Mutating a minibinder against cytidine deaminase

The target was cytidine deaminase from Gammaproteobacteria: MDKLTSNMINEAHKVLVNAYAPYSKFSVAACICTDKNNFYTGVNVENISYGLTTCAEVSAICNMVTAGERKIKSIVVLAANNLLCSPCGACRQRIHEFSSSDTMVHLCNKETIFHSITINELLPLAFDFNP

The starting design was a 91-residue minibinder: GRFLVLQNMTEEELRRFRRLAQIARDAAENGVFIDPEELEEAREEVREALRRNGFEVIADQIVNGLVSSLMNDPEMRQEFLDEVDERRRRQ

In silico complex, binder last:
Amino acid sequence: MDKLTSNMINEAHKVLVNAYAPYSKFSVAACICTDKNNFYTGVNVENISYGLTTCAEVSAICNMVTAGERKIKSIVVLAANNLLCSPCGACRQRIHEFSSSDTMVHLCNKETIFHSITINELLPLAFDFNP
Amino acid sequence: GRFLVLQNMTEEELRRFRRLAQIARDAAENGVFIDPEELEEAREEVREALRRNGFEVIADQIVNGLVSSLMNDPEMRQEFLDEVDERRRRQ
């Protein structure tokens, strides 16, 4: 794992505790690295009207755009537990809007990168637990 | 089936998973406000089914990930419902 990705995981982990996920109890954090090498983080913010929920990726994008940047070089999506949870299709399209063809997505927890793929190759990953 | 956690669940246990998935579908697709007490009851029923079927140590993690996926991923939600219903028919 390279140092850039390791630093991004650490930044996402620092904010993970602030996630607001009382309904799923599944906390997620994201960290964007822009083409200018700046970092922007976000956490999921659930709502009792669940369709108003904001995913961690969108929270990070909003911080990036508010700061005046629009180009994602790579993004880390960090889950709070050891189970792989795929980003939803809506979040893929939201990331894609600010991406190039070589933008990388890293799906991970604190200790492990489960997948590293380009945004164009990102597929909805099923919840799959095989004990 | 895609969802190996459902293997060996009884018909009654599969109904617990179906109830949880239906709550998530109503919240995510139909604009129904989450009822926190109903959600917690459904979560606990699934947690207990998991514990009885050998997932005691990680039951909470499975329930949390399942609820998140069911609420946020409409394709996974439909596949999960389809598999639960298929397994119930085979009981």

The site consisted largely of target loops. The binder's helix 2 lay against target Tyr23, Ser24 and Lys25, while the loop before it met target Ile48, Ser49 and Tyr50. Helix 3 reached from target Asn81 and Leu83 past Phe26 to Tyr50, and scattered contacts extended to the target's C-terminal tail. All structures and binding effects described here, however plausible, were computed rather than measured.

Introducing Phe55 to Met and Met71 to Ile into the binder gave much looser predicted binding. Phe55, in a loop, had rested on target Pro131, and Met71, in helix 3, on target Tyr50. The variant could not be placed reliably on the target, so no new contacts explained the loss. The starting design remained the running best.

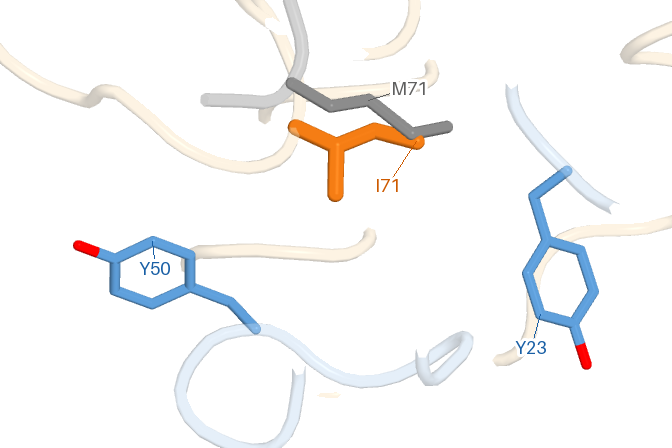
Met71 to Ile beside target Tyr23 and Tyr50, with the old side chain gray, the new one orange and target residues blue. Each close-up shows one of several predicted models, with close polar atoms joined by dashes; the text follows the consensus of the predictions, so the two can differ.

After Gln61 to Ile, Ile62 to Val and Leu66 to Met, the binder showed a large loss in predicted affinity. Along helix 3, Gln61 had lain against target Asn81 and Leu83, Ile62 had met Phe129, and Leu66 had grazed Phe127. No dependable pose emerged. Losing a polar group beside target Asn81 may have contributed.

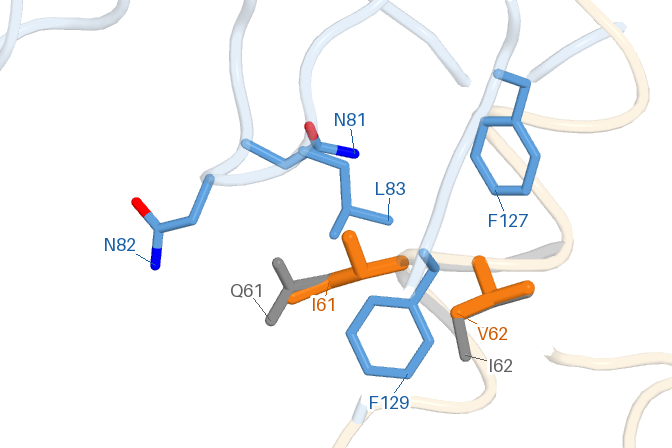
Gln61 to Ile and Ile62 to Val, laid onto the earlier pose near target Asn81, Leu83 and Phe129.

With Phe33 to Gln, Gln61 to Leu and Val67 to Ile in place, the binder was predicted to fall far short of the running best. Loop position 33 still met target Ser49, position 61 met Asn81 and Leu83, and position 67 in helix 3 met Ser24. However, the binder shifted, and its Asn64 lost a hydrogen bond to the backbone of target Lys25.

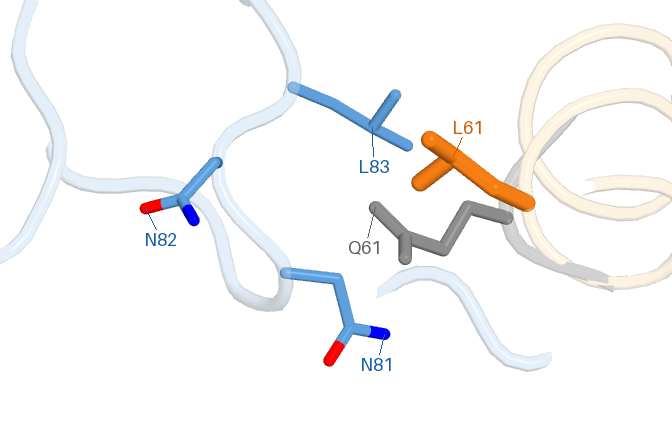
Gln61 to Leu beside target Asn81, Asn82 and Leu83.

Carrying Gln61 to Asp and Ser68 to His, both in helix 3, the modelled complex appeared more stable than the running best. Asp61 left target Leu83 but stayed against Asn81, hydrogen-bonding to it through its own backbone. His68 met target Phe26 as serine had, perhaps offering that aromatic ring a broader surface. Neither mutation could be credited alone, and both were carried forward in the new running best.

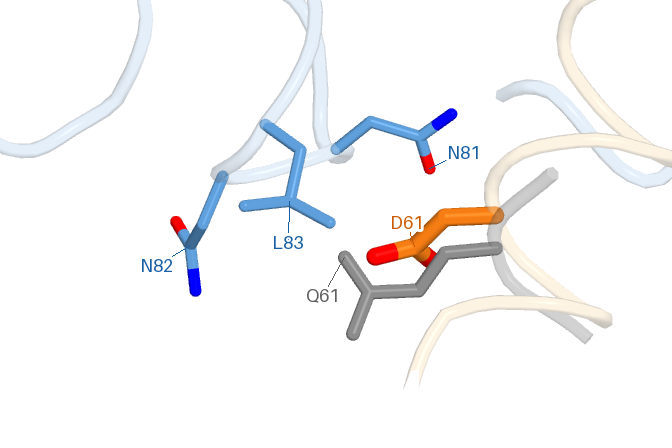
Gln61 to Asp beside target Asn81, Asn82 and Leu83.

The next variant combined Phe33 to Glu, His68 to Ser and Arg88 to Leu. It hurt predicted binding. Glu33 only brushed target Ile48 and Ser49, Ser68 still met Phe26, and position 88 in helix 4 had no lasting contact in either form. The loss of a ring at 33, at 68 or at both was a plausible cause.

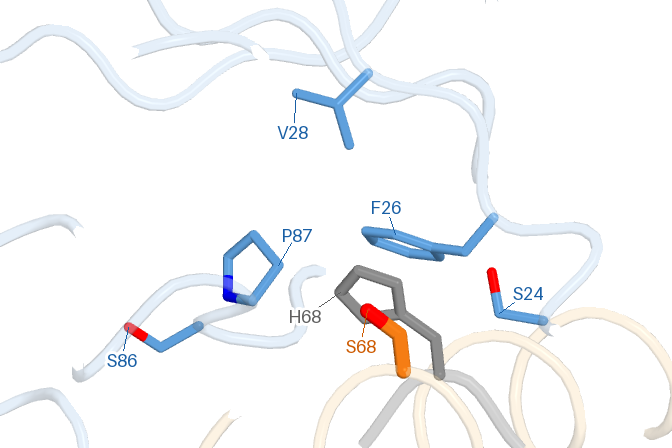
His68 to Ser near target Ser24, Phe26 and Val28.

Judged by the prediction, Leu39 to Trp with Val67 to Ser was a large loss for binding. In helix 2, Trp39 kept leucine's contact with target Tyr23, reached Tyr50, and hydrogen-bonded to both Tyr50 and the Tyr23 backbone. Ser67 still met target Ser24. Yet target Lys25 lost its salt bridge with binder Glu40, its packing with Arg43 and its backbone hydrogen bond with Asn64, which probably outweighed the new contacts.

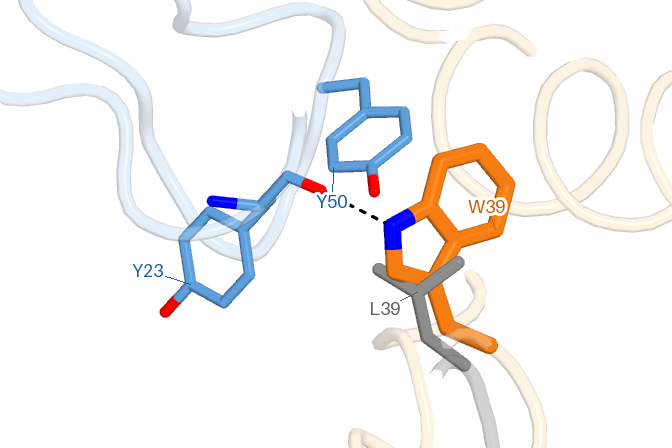
Leu39 to Trp beside target Tyr23 and Tyr50.

Introducing Arg43 to Gln and Met71 to Ala gave far looser computed binding. Arg43, in helix 2, had hydrogen-bonded to the backbone of target Ser24 and lain along Lys25 despite their shared positive charge. The variant had no trustworthy pose, but glutamine plausibly lacked arginine's reach, and alanine could have covered little of target Tyr50.

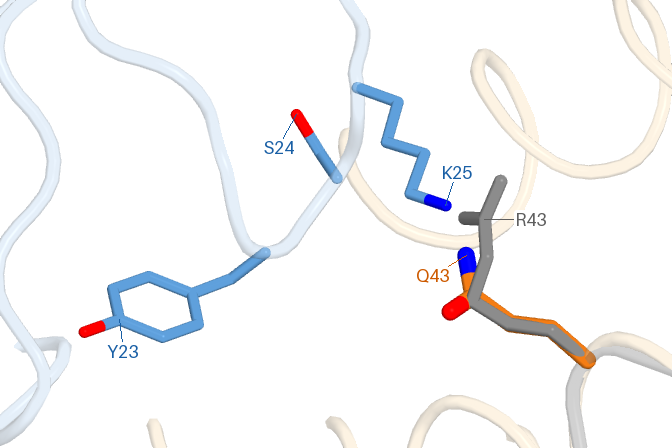
Arg43 to Gln, laid onto the earlier pose near target Tyr23, Ser24 and Lys25.

After Leu39 to Gln and Met71 to Phe, predicted affinity fell far below that of the running best. Both original side chains had offered nonpolar surface to a target tyrosine, Leu39 to Tyr23 and Met71 to Tyr50. A polar amide or a rigid ring may have fitted less well, although the pose was too uncertain to tell.

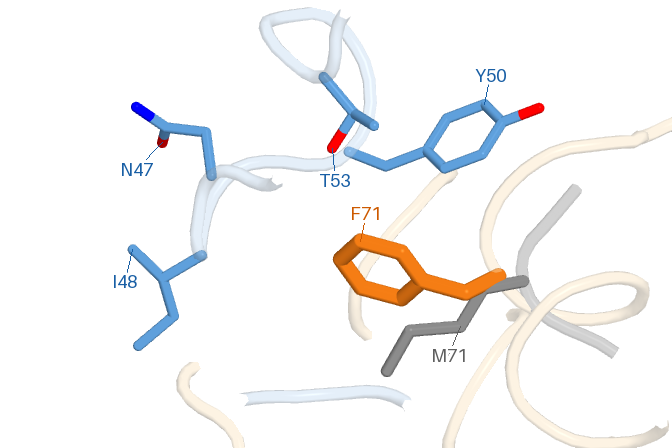
Met71 to Phe near target Asn47, Ile48, Tyr50 and Thr53.

With Pro36 to Ile, Arg43 to Glu and Ile58 to Val in place, the binder was predicted to underperform the running best by a wide margin. Ile36 in helix 2 settled against target Tyr23, loop residue Val58 reached Pro131, and Glu43 formed a salt bridge with Lys25. However, binder Glu40 lost its own bridge to that lysine, and Asn64 lost its hold on the Lys25 backbone and on Phe26. The new charge pair may simply have displaced a better arrangement.

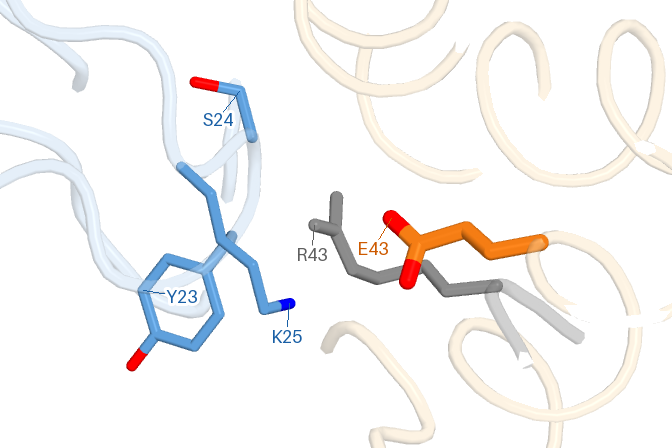
Arg43 to Glu beside target Tyr23, Ser24 and Lys25.

Carrying Ile58 to Glu and Met71 to Phe, the modelled complex appeared less stable than the running best. Glu58 gained a contact with target Pro131 and Phe71 stayed on Tyr50, but binder Asn64 came away from target Phe26. A ring could therefore be accommodated at 71, though with no evident benefit in this pairing.

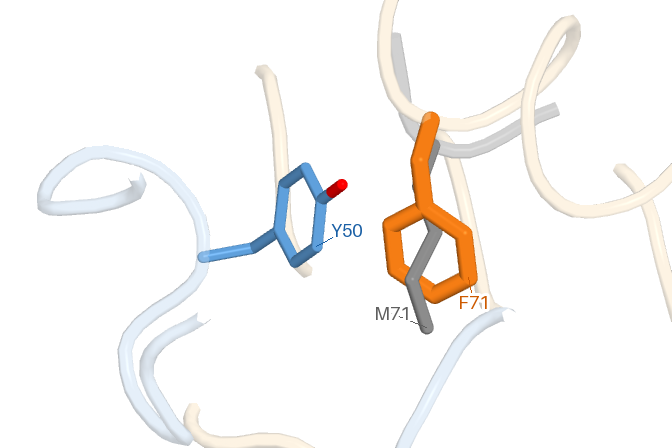
Met71 to Phe beside target Tyr50.

Next came Ala27 to Glu, Glu40 to Asn and Arg43 to Tyr. Together they severely hurt predicted binding. Ala27, in helix 1, had skimmed target Tyr50 and Gly51, while Glu40 and Arg43 had both engaged Lys25. No reliable pose was found, but neutral asparagine could not have preserved the salt bridge, and glutamate may have been crowded at 27.

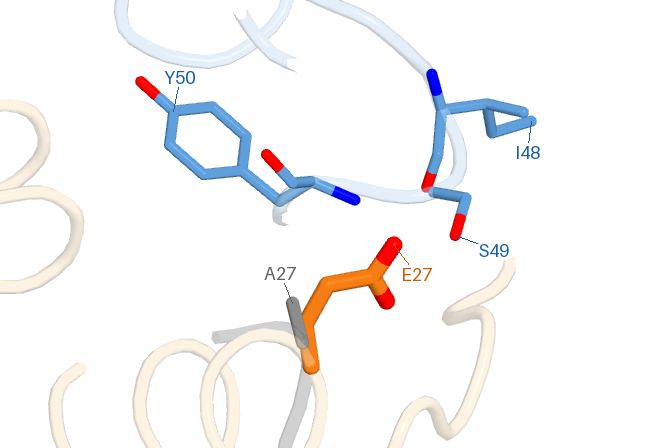
Ala27 to Glu, laid onto the earlier pose near target Ile48, Ser49 and Tyr50.

In the prediction, Val32 to Ile, Arg43 to Thr and Asp61 to Glu amounted to a loss for binding. Glu61 reproduced aspartate's contacts with target Asn81, and loop position 32 gave up only a light touch on Ile48. The short Thr43 retained none of arginine's contacts with target Ser24 and Lys25, making it the likeliest cause.

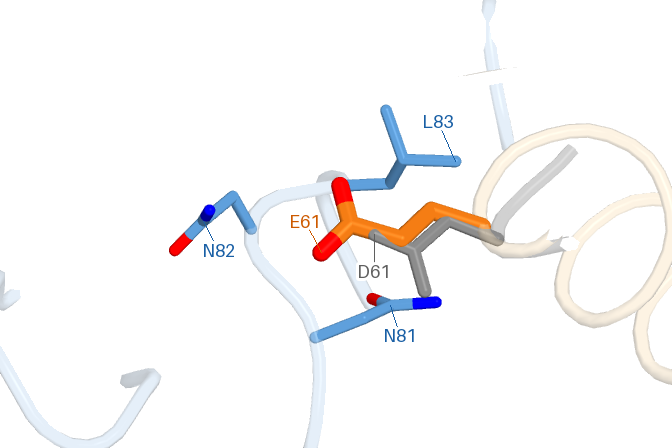
Asp61 to Glu beside target Asn81, Asn82 and Leu83.

Introducing Ala27 to Asn, Asp61 to Trp and Gly65 to His gave much looser predicted binding. Ala27 had sat near target Tyr50, Asp61 had bonded to Asn81, and Gly65 in helix 3 had just reached Phe26 and Asn81. Every replacement was larger, which suggested crowding, but there was no convincing pose to confirm it.

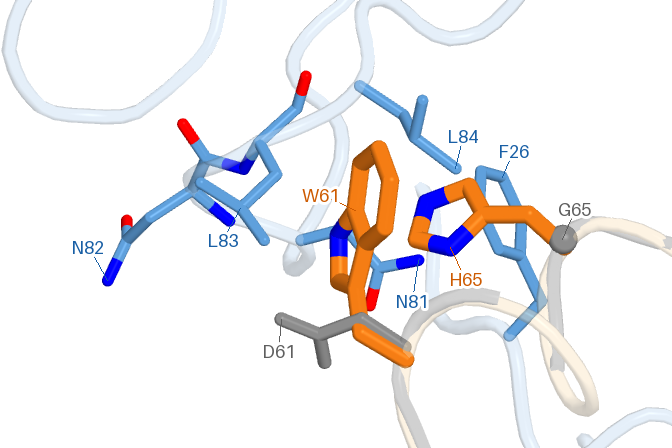
Asp61 to Trp and Gly65 to His, laid onto the earlier pose near target Phe26, Asn81 and Leu83.

After Ile58 to Glu, Ile62 to Asp and Met71 to Leu, the binder showed a gain in predicted affinity over the running best. Leu71 met target Ser24 as well as Tyr50. Binder His68 also reached Ser24, and Arg43 added a hydrogen bond to the backbone of target Tyr23, although binder Ile34 stopped packing against target Ile48. Neither replaced isoleucine had held a steady contact in the running best. Glu58 made none either and Asp62 only grazed target Leu83, so leucine's fit seemed the most direct explanation, though it was not isolated. All three mutations were carried forward.

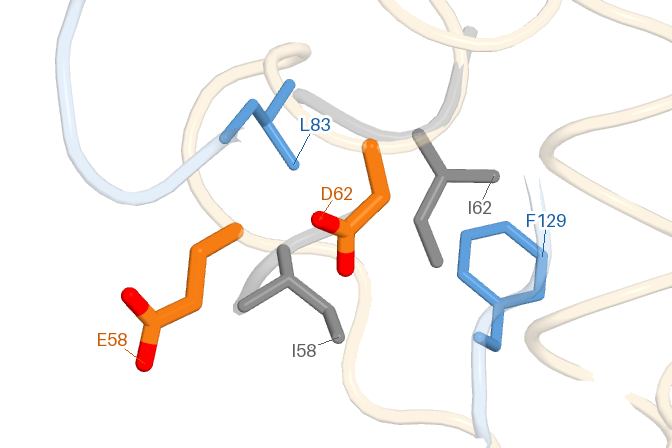
Ile62 to Asp and Ile58 to Glu, shown with target Leu83 and Phe129.

With Asp62 to Ile and Leu71 to Glu in place, the binder was predicted to trail the new running best badly. Asp62 had made only a marginal contact with target Leu83, whereas Leu71 had nestled against Ser24 and Tyr50. The variant could not be positioned with confidence, and the cost of burying a charge at 71 was one possible reason.

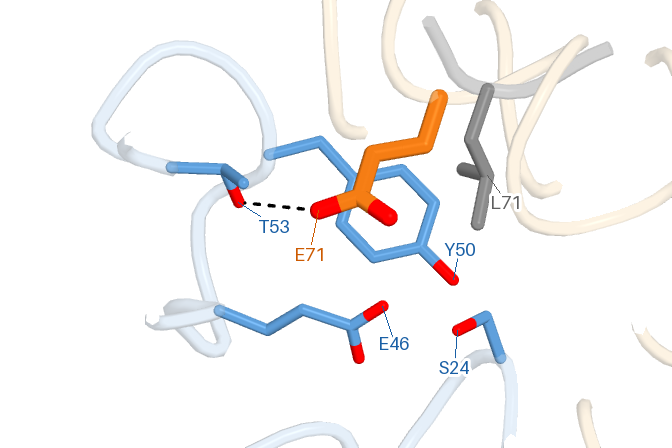
Leu71 to Glu near target Ser24, Glu46, Tyr50 and Thr53.

Carrying Arg2 to Glu and Leu50 to Phe, the modelled complex appeared about as stable as the running best. These binder positions, in the N-terminal loop and helix 2, had no persistent target contact before or after. Binder Asp61 regained a backbone hydrogen bond to target Asn81 without clear benefit, and the mutations were not kept.

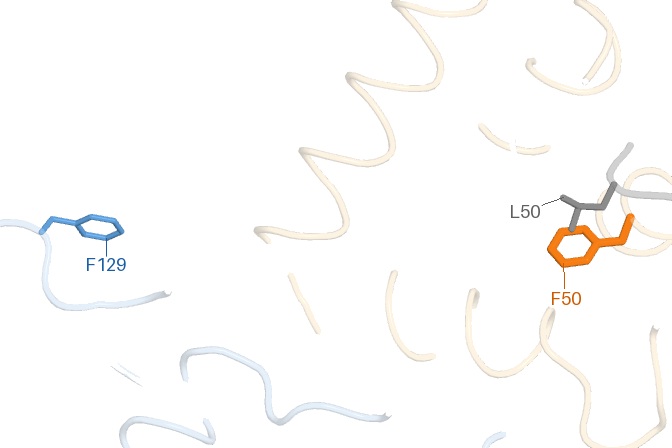
Binder Leu50 to Phe, shown with target Phe129.

Another variant paired Phe33 to Gly with Leu71 to Trp. It greatly hurt predicted binding. Glycine removed the side chain that had lain on target Ser49 and may have loosened the binder's loop, while tryptophan may have been too bulky for leucine's place against target Ser24 and Tyr50. With no settled pose, the two effects could not be separated.

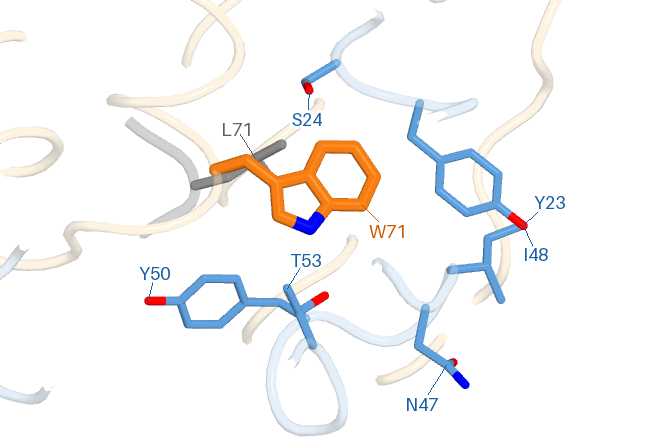
Leu71 to Trp near target Tyr23, Ser24, Ile48 and Tyr50.

As computed, Asp61 to Gln, Asp62 to Ile and Leu71 to Met, each a return to the starting residue, were a loss for binding. Gln61 touched target Asn81 without a hydrogen bond, Ile62 made no lasting contact, and Met71 met Tyr50 but not Ser24. Binder Ile34 recovered its packing with target Ile48, but Arg43 lost its bond to target Tyr23 and Asn64 its contact with Phe26. This partial reversal was consistent with roles for both Asp61 and Leu71.

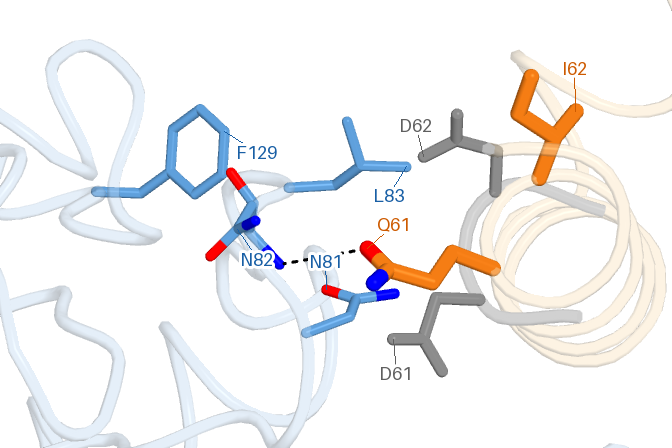
Asp61 to Gln and Asp62 to Ile near target Asn81, Leu83 and Phe129.

The best design overall carried Ile58 to Glu, Gln61 to Asp, Ile62 to Asp, Ser68 to His and Met71 to Leu. It had a confidently modelled interface and was predicted to bind far better than the start.

Its sequence was: GRFLVLQNMTEEELRRFRRLAQIARDAAENGVFIDPEELEEAREEVREALRRNGFEVEADDDVNGLVHSLLNDPEMRQEFLDEVDERRRRQ

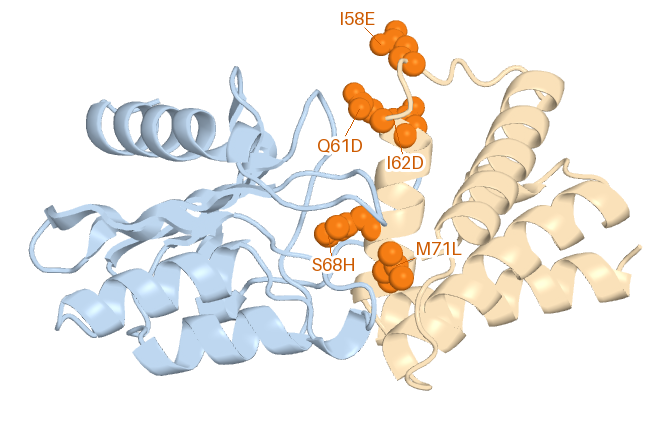
The whole final complex, with the target pale blue, the binder pale orange and side chains that differ from the start as orange spheres.

The predictions favored a binder that held the target loop from Tyr23 to Phe26 at several points. Helix 2 supplied an aliphatic Leu39 against target Tyr23, an acidic Glu40 for Lys25, and a long hydrogen-bond donor, Arg43, for the backbone of Tyr23 and Ser24. Helix 3 supplied the Asn64 amide for the target's Lys25 backbone, a compact Val67 on Ser24, and the His68 ring on Ser24 and Phe26.

Around that loop, they favored a medium-sized nonpolar Leu71 spanning target Ser24 and Tyr50, a polar Asn72 bonded to Tyr50, and a short acidic Asp61 bonded to Asn81. In the binder's loop, hydrophobic Phe33 covered target Ser49, while Ile34 met both target tyrosines and paired its backbone with that of Ile48. Because mutations always came in groups, these preferences remained inferences. The changes to avoid, by the same predictions, were hydrophobic residues at binder position 61; tiny, beta-branched, aromatic or acidic residues at 71; replacement of Phe33 or Arg43; and any new contact gained at the expense of the bonds to target Lys25.